# A nanobody against 5-carboxymethyl-2-hydroxymuconate isomerase

Our target is 5-carboxymethyl-2-hydroxymuconate isomerase from Cupriavidus. The site is a helical surface, rich in alanine, with charged and polar residues alongside.

Here is the target: MPHLITETTRQLADRIDFAQVFAGVHRELAGHGYAQLADLKSRLLVAEVALTGDDPEAGFIVTHLVMTNARPEPVQAAMAAVVLAHTAAAVRQAAFAGNVQVCVLHRLAAQGTYGKTVVVSPGAA

And here is the starting binder, a nanobody of 124 residues: DVQLVESGGGLVQPGGSLRLSCAYSGSTLGIIAMDWYRQAPGKERELVAGIGLLSTNYADSTNYADSVKGRFTISRDSAKNTVYLQMNSLKPEDTAVYYCNAVKVTLKGQYDYWGQGTQVTVSS

In silico complex, binder last:
Amino acid sequence: MPHLITETTRQLADRIDFAQVFAGVHRELAGHGYAQLADLKSRLLVAEVALTGDDPEAGFIVTHLVMTNARPEPVQAAMAAVVLAHTAAAVRQAAFAGNVQVCVLHRLAAQGTYGKTVVVSPGAA
Amino acid sequence: DVQLVESGGGLVQPGGSLRLSCAYSGSTLGIIAMDWYRQAPGKERELVAGIGLLSTNYADSTNYADSVKGRFTISRDSAKNTVYLQMNSLKPEDTAVYYCNAVKVTLKGQYDYWGQGTQVTVSS
Repeated sequence: MPHLITETTRQLADRIDFAQVFAGVHRELAGHGYAQLADLKSRLLVAEVALTGDDPEAGFIVTHLVMTNARPEPVQAAMAAVVLAHTAAAVRQAAFAGNVQVCVLHRLAAQGTYGKTVVVSPGAA
Repeated sequence: DVQLVESGGGLVQPGGSLRLSCAYSGSTLGIIAMDWYRQAPGKERELVAGIGLLSTNYADSTNYADSVKGRFTISRDSAKNTVYLQMNSLKPEDTAVYYCNAVKVTLKGQYDYWGQGTQVTVSS
């Protein structure tokens, strides 16, 4: 059950439509069979204070790809590469003036401690 | 590991049209954009047009140099792994070698791949 936790700066969050970025990542991951579309959950967190090195004009986008099951290393790398490519593409389209570091970190949750249930809305179809 | 093959160049009269093609192959996962550049004799290579390749969310992510806006259109056919540059209302100043470029992002870095180029000559 992959979770994407993306952290970035205010300046980048204001210039990039991350809802569209996440939708593209979800479609590609599901299209490769790496995850079911309905199981992918993504969110954006914007830092109140951010700095890259000593350059206040620089930005970053860091995504934690949190997995609940270990995958073969090539599959894990391919999933990380999908996330990295989509976030880099979004920076390119935004034409951000400063340099932007785009990073993906793999995280593995401990087996047997991940819980999930679906709470169905009354009256939903 | 990405191979680019341009085609469609040639000699054309002013006001004419040409369509350039760039077929891309090899290790194509991670290509985020395809661009057309041109280099006229004695000048630096310059960006002409670019297109984003990731998801339908980027299908309209095109950009153009001011000198070609309204005359050139970049497009793609993802089923054929091909990017096109439709060049209309050609002028003598469009004479150049046109290069296809692919921007690929991997876990190891960002890479540019170049084709060999195709000559476009607009002769009055």

I number each chain sequentially, without an antibody scheme. Nothing here comes from measurement; every structure and every outcome is predicted. Each round makes one or more swaps in the best binder so far, which I call the parent.

At the outset, the binder's CDR1 lays Ile32 on target Ala85, Ala88 and Ala89, while its Ala33 touches target Arg92 and its Asp35 forms a salt bridge with that arginine. In CDR2, Leu54 covers target Ala85, His86 and Ala89. In CDR3, Val105 meets target Leu84, Ala85 and Ala88, and Leu107 meets target Ala77, Ala80 and Ala81.

## CDR2 and the patch around target His86

Round one, p.Leu54Lys, yields a binder predicted to grip about as firmly as the parent. Lysine gains a salt bridge with target Glu28 and keeps His86 and Ala89, but gives up Ala85. Perhaps gain and loss cancel. We keep leucine.

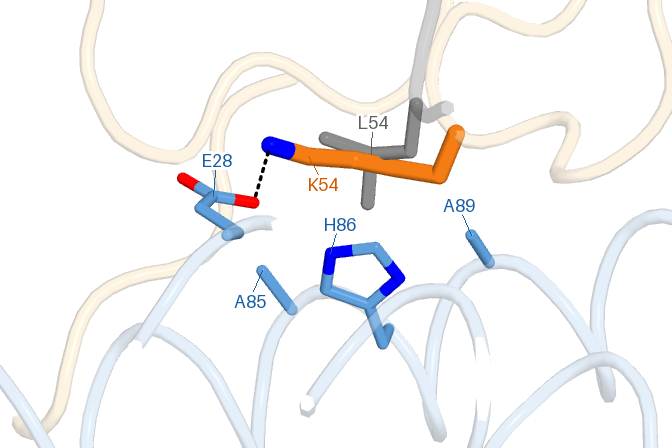
Here is p.Leu54Lys, with the old side chain gray, the new one orange, and target Glu28, Ala85, His86 and Ala89 blue. Throughout, dashed lines are the polar contacts of just the one model drawn; some don't hold up in repeat predictions, and the text doesn't count them.

Round two combines p.Leu29Ser + p.Leu54Tyr + p.Leu107Phe + p.Asp112Asn, and our model estimates that this boosts binding. Binder Tyr54 covers the same patch as leucine, while Phe107 keeps target Ala77 and Ala80 without Ala81. Binder Val105 loses target Ala88, and neither Ser29 nor Asn112 has a lasting partner. We can't credit any one swap from this, and all four enter the new parent.

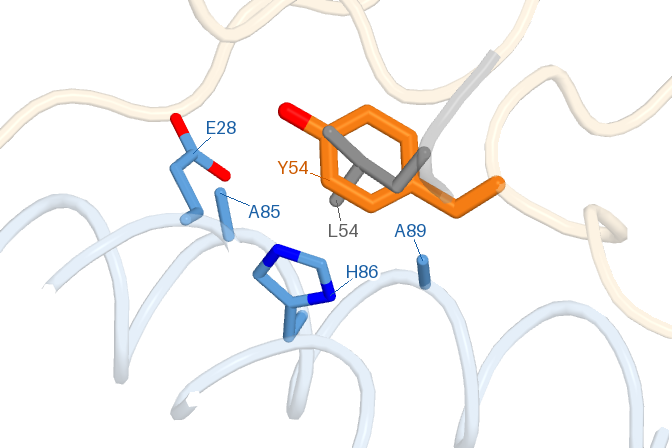
We see p.Leu54Tyr beside target Glu28, Ala85, His86 and Ala89.

Round three is p.Tyr54Leu, and my guess, from the prediction, is that binding is essentially unchanged. Either side chain offers a broad nonpolar surface to target Ala85, His86 and Ala89, so the previous gain probably arises elsewhere. Tyrosine stays.

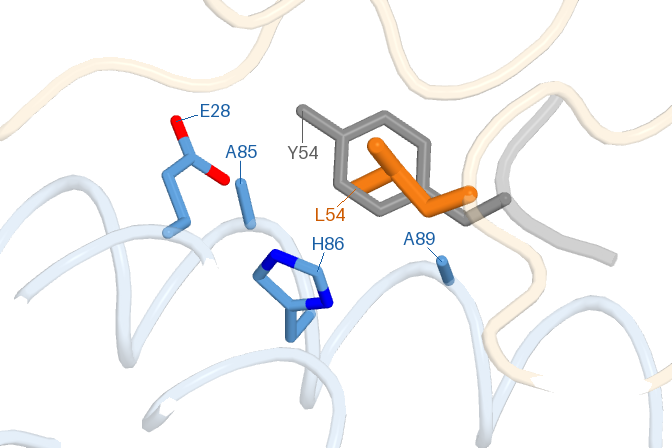
This is p.Tyr54Leu, with target Glu28, Ala85, His86 and Ala89.

In round four, p.Tyr54Thr appears detrimental to predicted binding. Threonine loses hold of the whole patch, presumably because it is too short. Binder Tyr58 picks up target Gln20, apparently without making up the difference, and the parent stands.

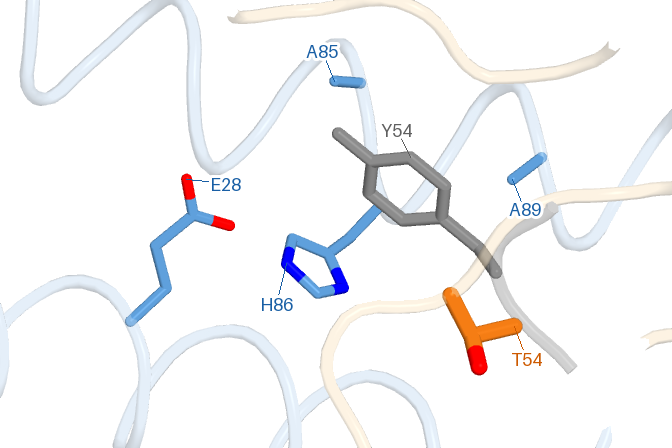
Target Glu28, Ala85, His86 and Ala89 are drawn around p.Tyr54Thr.

## CDR1 and target Arg92

Round five is p.Asp35Tyr. With the parent as baseline, it sharply lowers computed affinity. Aspartate pairs its negative charge with target Arg92, whereas tyrosine is neutral and much bulkier. The variant can't be placed reliably on the target, so blaming the lost salt bridge is an inference. We keep aspartate.

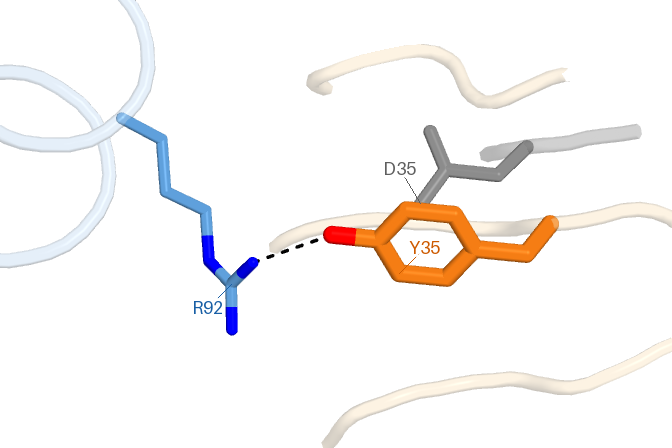
Here p.Asp35Tyr is shown with target Arg92.

Round six, p.Met34Ile, yields a binder expected to grip more firmly than the parent. Neither side chain steadily touches the target, so contacts don't explain this. Branched isoleucine might help position its neighbours, binder Ala33 and Asp35, but that is speculation. Ile34 is carried forward.

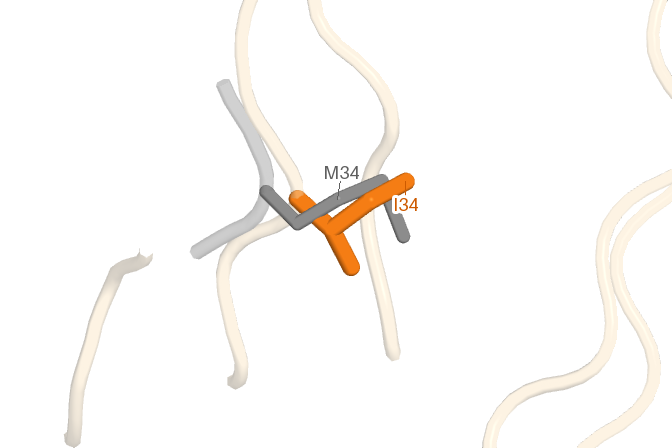
This is p.Met34Ile, with no target residue near enough to draw.

Round seven tries p.Asp35Tyr in this new parent, and our model estimates greatly diminished binding. Once more the acidic partner of target Arg92 is removed, and no trustworthy pose emerges. Binder Ile34 doesn't rescue the swap, so Asp35 stays.

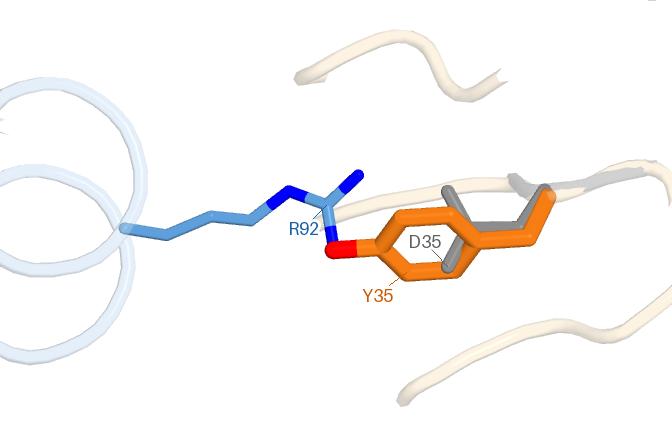
The p.Asp35Tyr variant is laid onto the parent's pose, beside target Arg92.

## Across the loops and along the helices

Round eight is p.Tyr58Asp, and my reading of the prediction is that it strengthens binding. This CDR2 position has no stable target contact before or after. The swap trades an aromatic ring for a negative charge, but the contacts offer no reason why that helps. Asp58 joins the parent.

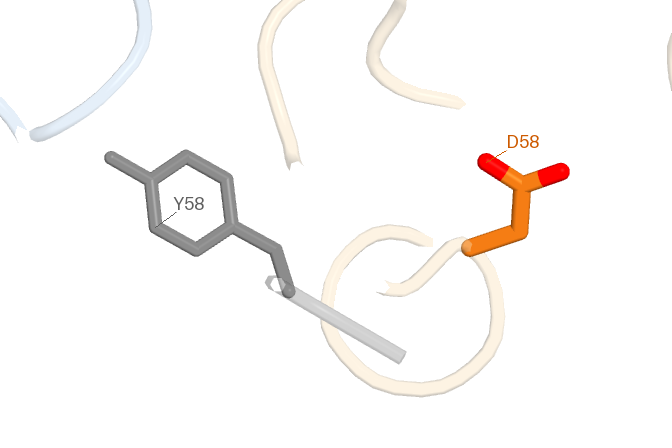
For p.Tyr58Asp, the old binder is laid onto the new pose, with no target residue close enough to show.

In round nine, p.Ser29Trp + p.Ser55Thr + p.Val105Gln + p.Phe107Leu appears harmful to modelled binding. Yet look at what it adds. Binder Trp29 hydrogen-bonds to target Glu28 and rests on Ala81 and Val82. Binder Gln105 adds target Ala88, Leu107 adds target Ala81, and Thr55, like serine, only grazes target Gln93.

Perhaps a polar amide suits the nonpolar surface poorly, or the phenylalanine ring is missed. We can't separate those here, and we keep none of the swaps.

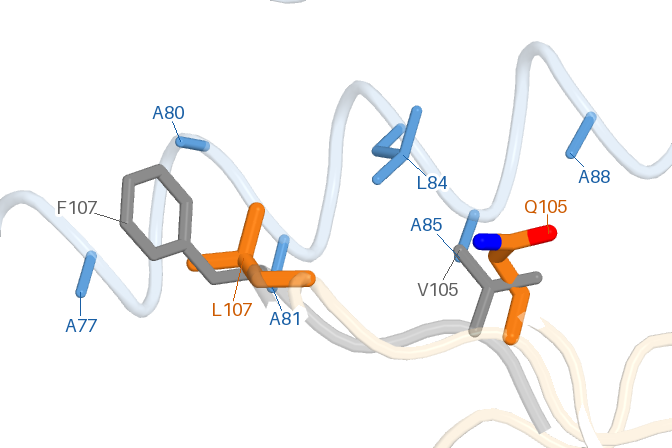
We see p.Val105Gln + p.Phe107Leu against target Ala77, Ala80, Ala81, Leu84, Ala85 and Ala88.

Round ten is p.Ile34Val + p.Tyr54Arg + p.Lys104Tyr + p.Phe107Leu. Relative to the parent, predicted affinity falls steeply. Binder Arg54 forms a salt bridge with target Glu28, but both it and binder Val105 lose target Ala85. Binder Val105 gains target Ala88, Leu107 gains target Ala81, and Asp60 makes a backbone hydrogen bond to target Gln93. Binder positions 34 and 104 still lack steady contacts. Losing the packing on target Ala85 may contribute, though no swap is isolated. The parent stands.

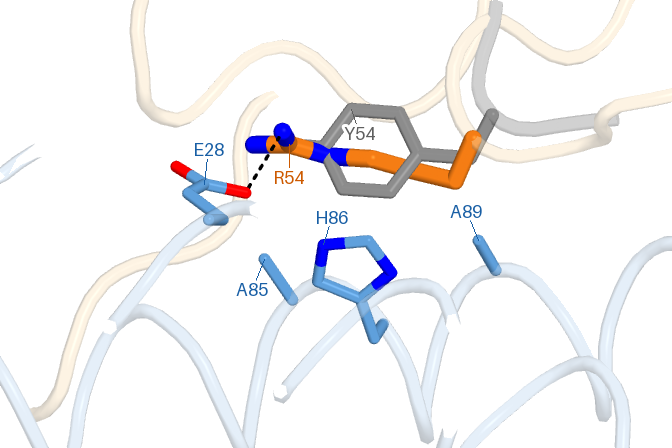
Here is p.Tyr54Arg near target Glu28, Ala85, His86 and Ala89.

Round eleven, p.Gly50Glu + p.Tyr54Asn + p.Val103Ile + p.Val105Ser, yields a binder predicted to grip far less firmly. It has no dependable pose, so I can only reason from the parent. There, binder Gly50 and Val103 just brush target Arg92, and larger residues might crowd it. Meanwhile, binder Tyr54 and Val105 give way to smaller, polar side chains that probably pack less well. We drop the set.

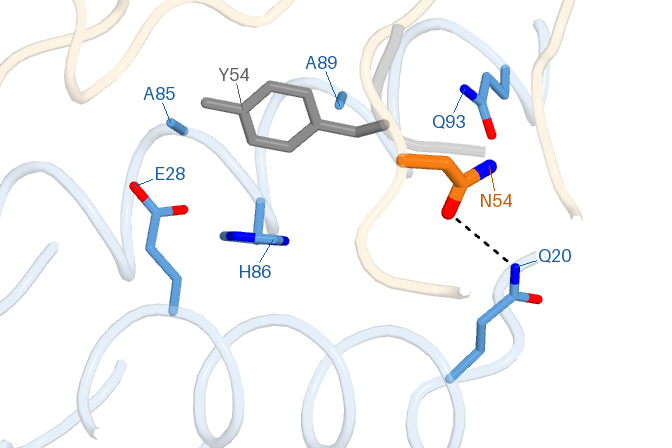
This view shows p.Tyr54Asn with target Gln20, Glu28, Ala85, His86, Ala89 and Gln93.

Round twelve brings p.Ser29Val + p.Tyr54Leu + p.Phe107Leu + p.Lys108Ser, and our model estimates diminished binding. Binder Val29 and Ser108 make no lasting contact, and Leu54 keeps its familiar patch. Binder Leu107 and Val105 add target Ala81 and Ala88, respectively. Since leucine at 54 is tolerated in round three, I suspect the other swaps. The parent is unchanged.

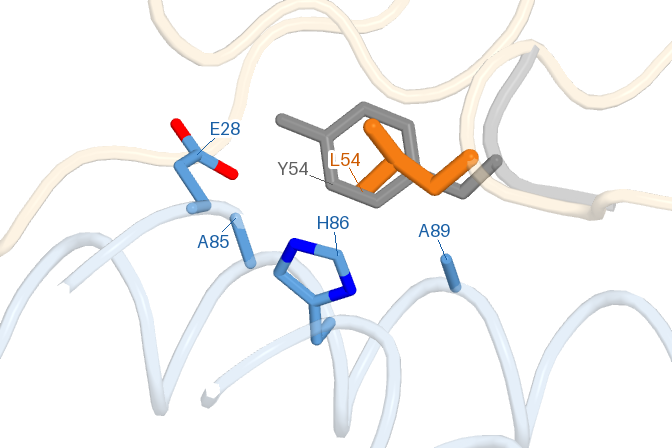
Target Glu28, Ala85, His86 and Ala89 accompany p.Tyr54Leu.

## Binder positions 54 and 107

Round thirteen is p.Tyr54Arg alone, and my guess, following the computation, is that it weakens binding. Arginine keeps target Ala85, His86 and Ala89, adding a salt bridge to Glu28 and a hydrogen bond to His86. These may not repay the cost of ordering a flexible, charged side chain and stripping away its water. Recall that lysine's bridge brings no net gain either. We keep tyrosine.

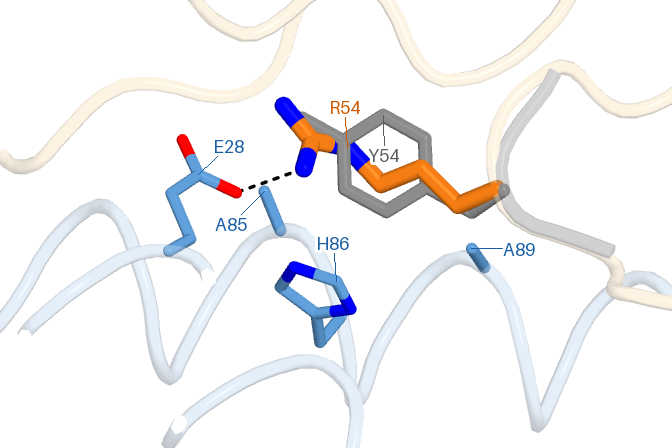
We see p.Tyr54Arg alongside target Glu28, Ala85, His86 and Ala89.

In round fourteen, p.Phe107Leu appears detrimental to predicted binding. Leucine retains target Ala77 and Ala80 and adds Ala81, while binder Val105 regains target Ala88, so the contacts alone don't account for the loss. A flat, rigid ring may simply fit these alanines better. This swap could also contribute to the losses in rounds nine, ten and twelve. Phe107 stays.

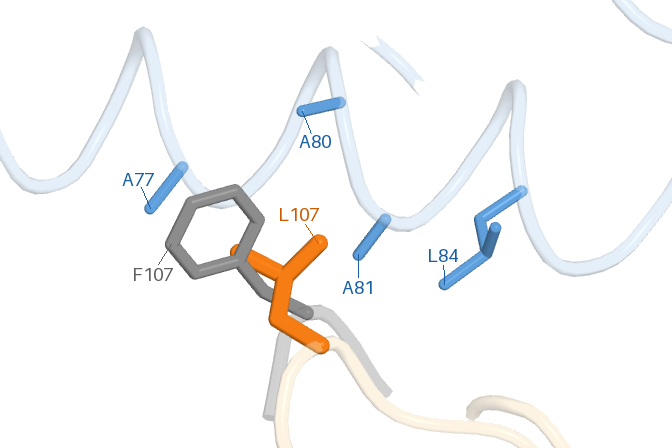
Here p.Phe107Leu faces target Ala77, Ala80, Ala81 and Leu84.

Round fifteen is p.Tyr54Asp. With the parent as baseline, computed affinity drops a long way. Aspartate loses the patch around target His86, although binder Ser61 gains target Gln93. It is short, like threonine, and its charge may also repel target Glu28, which would fit the larger penalty. The parent stands.

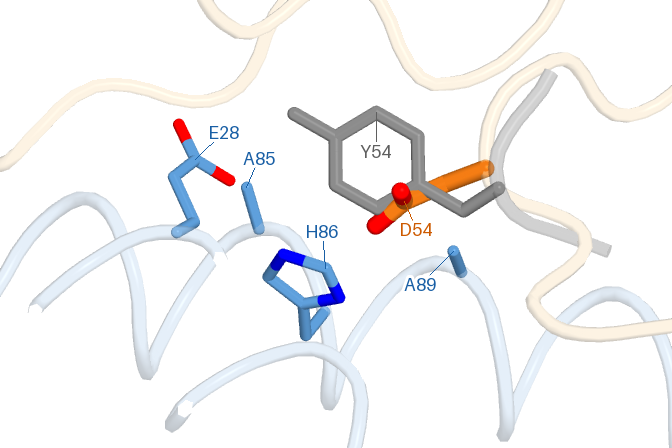
This is p.Tyr54Asp, with target Glu28, Ala85, His86 and Ala89.

## The whole interface

The best design comes from round eight and is predicted to bind far better than the start. It carries p.Leu29Ser + p.Met34Ile + p.Leu54Tyr + p.Tyr58Asp + p.Leu107Phe + p.Asp112Asn.

Here is its sequence: DVQLVESGGGLVQPGGSLRLSCAYSGSTSGIIAIDWYRQAPGKERELVAGIGLYSTNDADSTNYADSVKGRFTISRDSAKNTVYLQMNSLKPEDTAVYYCNAVKVTFKGQYNYWGQGTQVTVSS

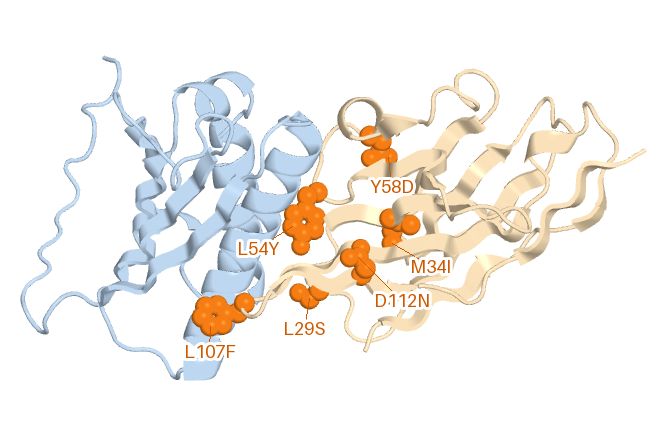
The final complex shows the target in pale blue, the binder in pale orange, and side chains that differ from the start as orange spheres.

So what does this target want? The predictions favor nonpolar cover along its alanine-rich helix, supplied by binder Ile32, Tyr54, Val105 and Phe107. They favor a small acid at binder position 35 to meet target Arg92, with binder Ala33 packed alongside. The final model also has binder Thr56 hydrogen-bonding to target Gln20.

On the binder, they favor tyrosine or leucine at 54, phenylalanine over leucine at 107, and, for reasons the contacts don't reveal, Ile34 and Asp58. They disfavor tyrosine at 35 and short polar or acidic residues at 54. Reaching from 54 for target Glu28 brings no predicted gain with lysine and a loss with arginine, so the predictions favor a well-fitted nonpolar surface there, and give no reason to chase extra contacts for their own sake.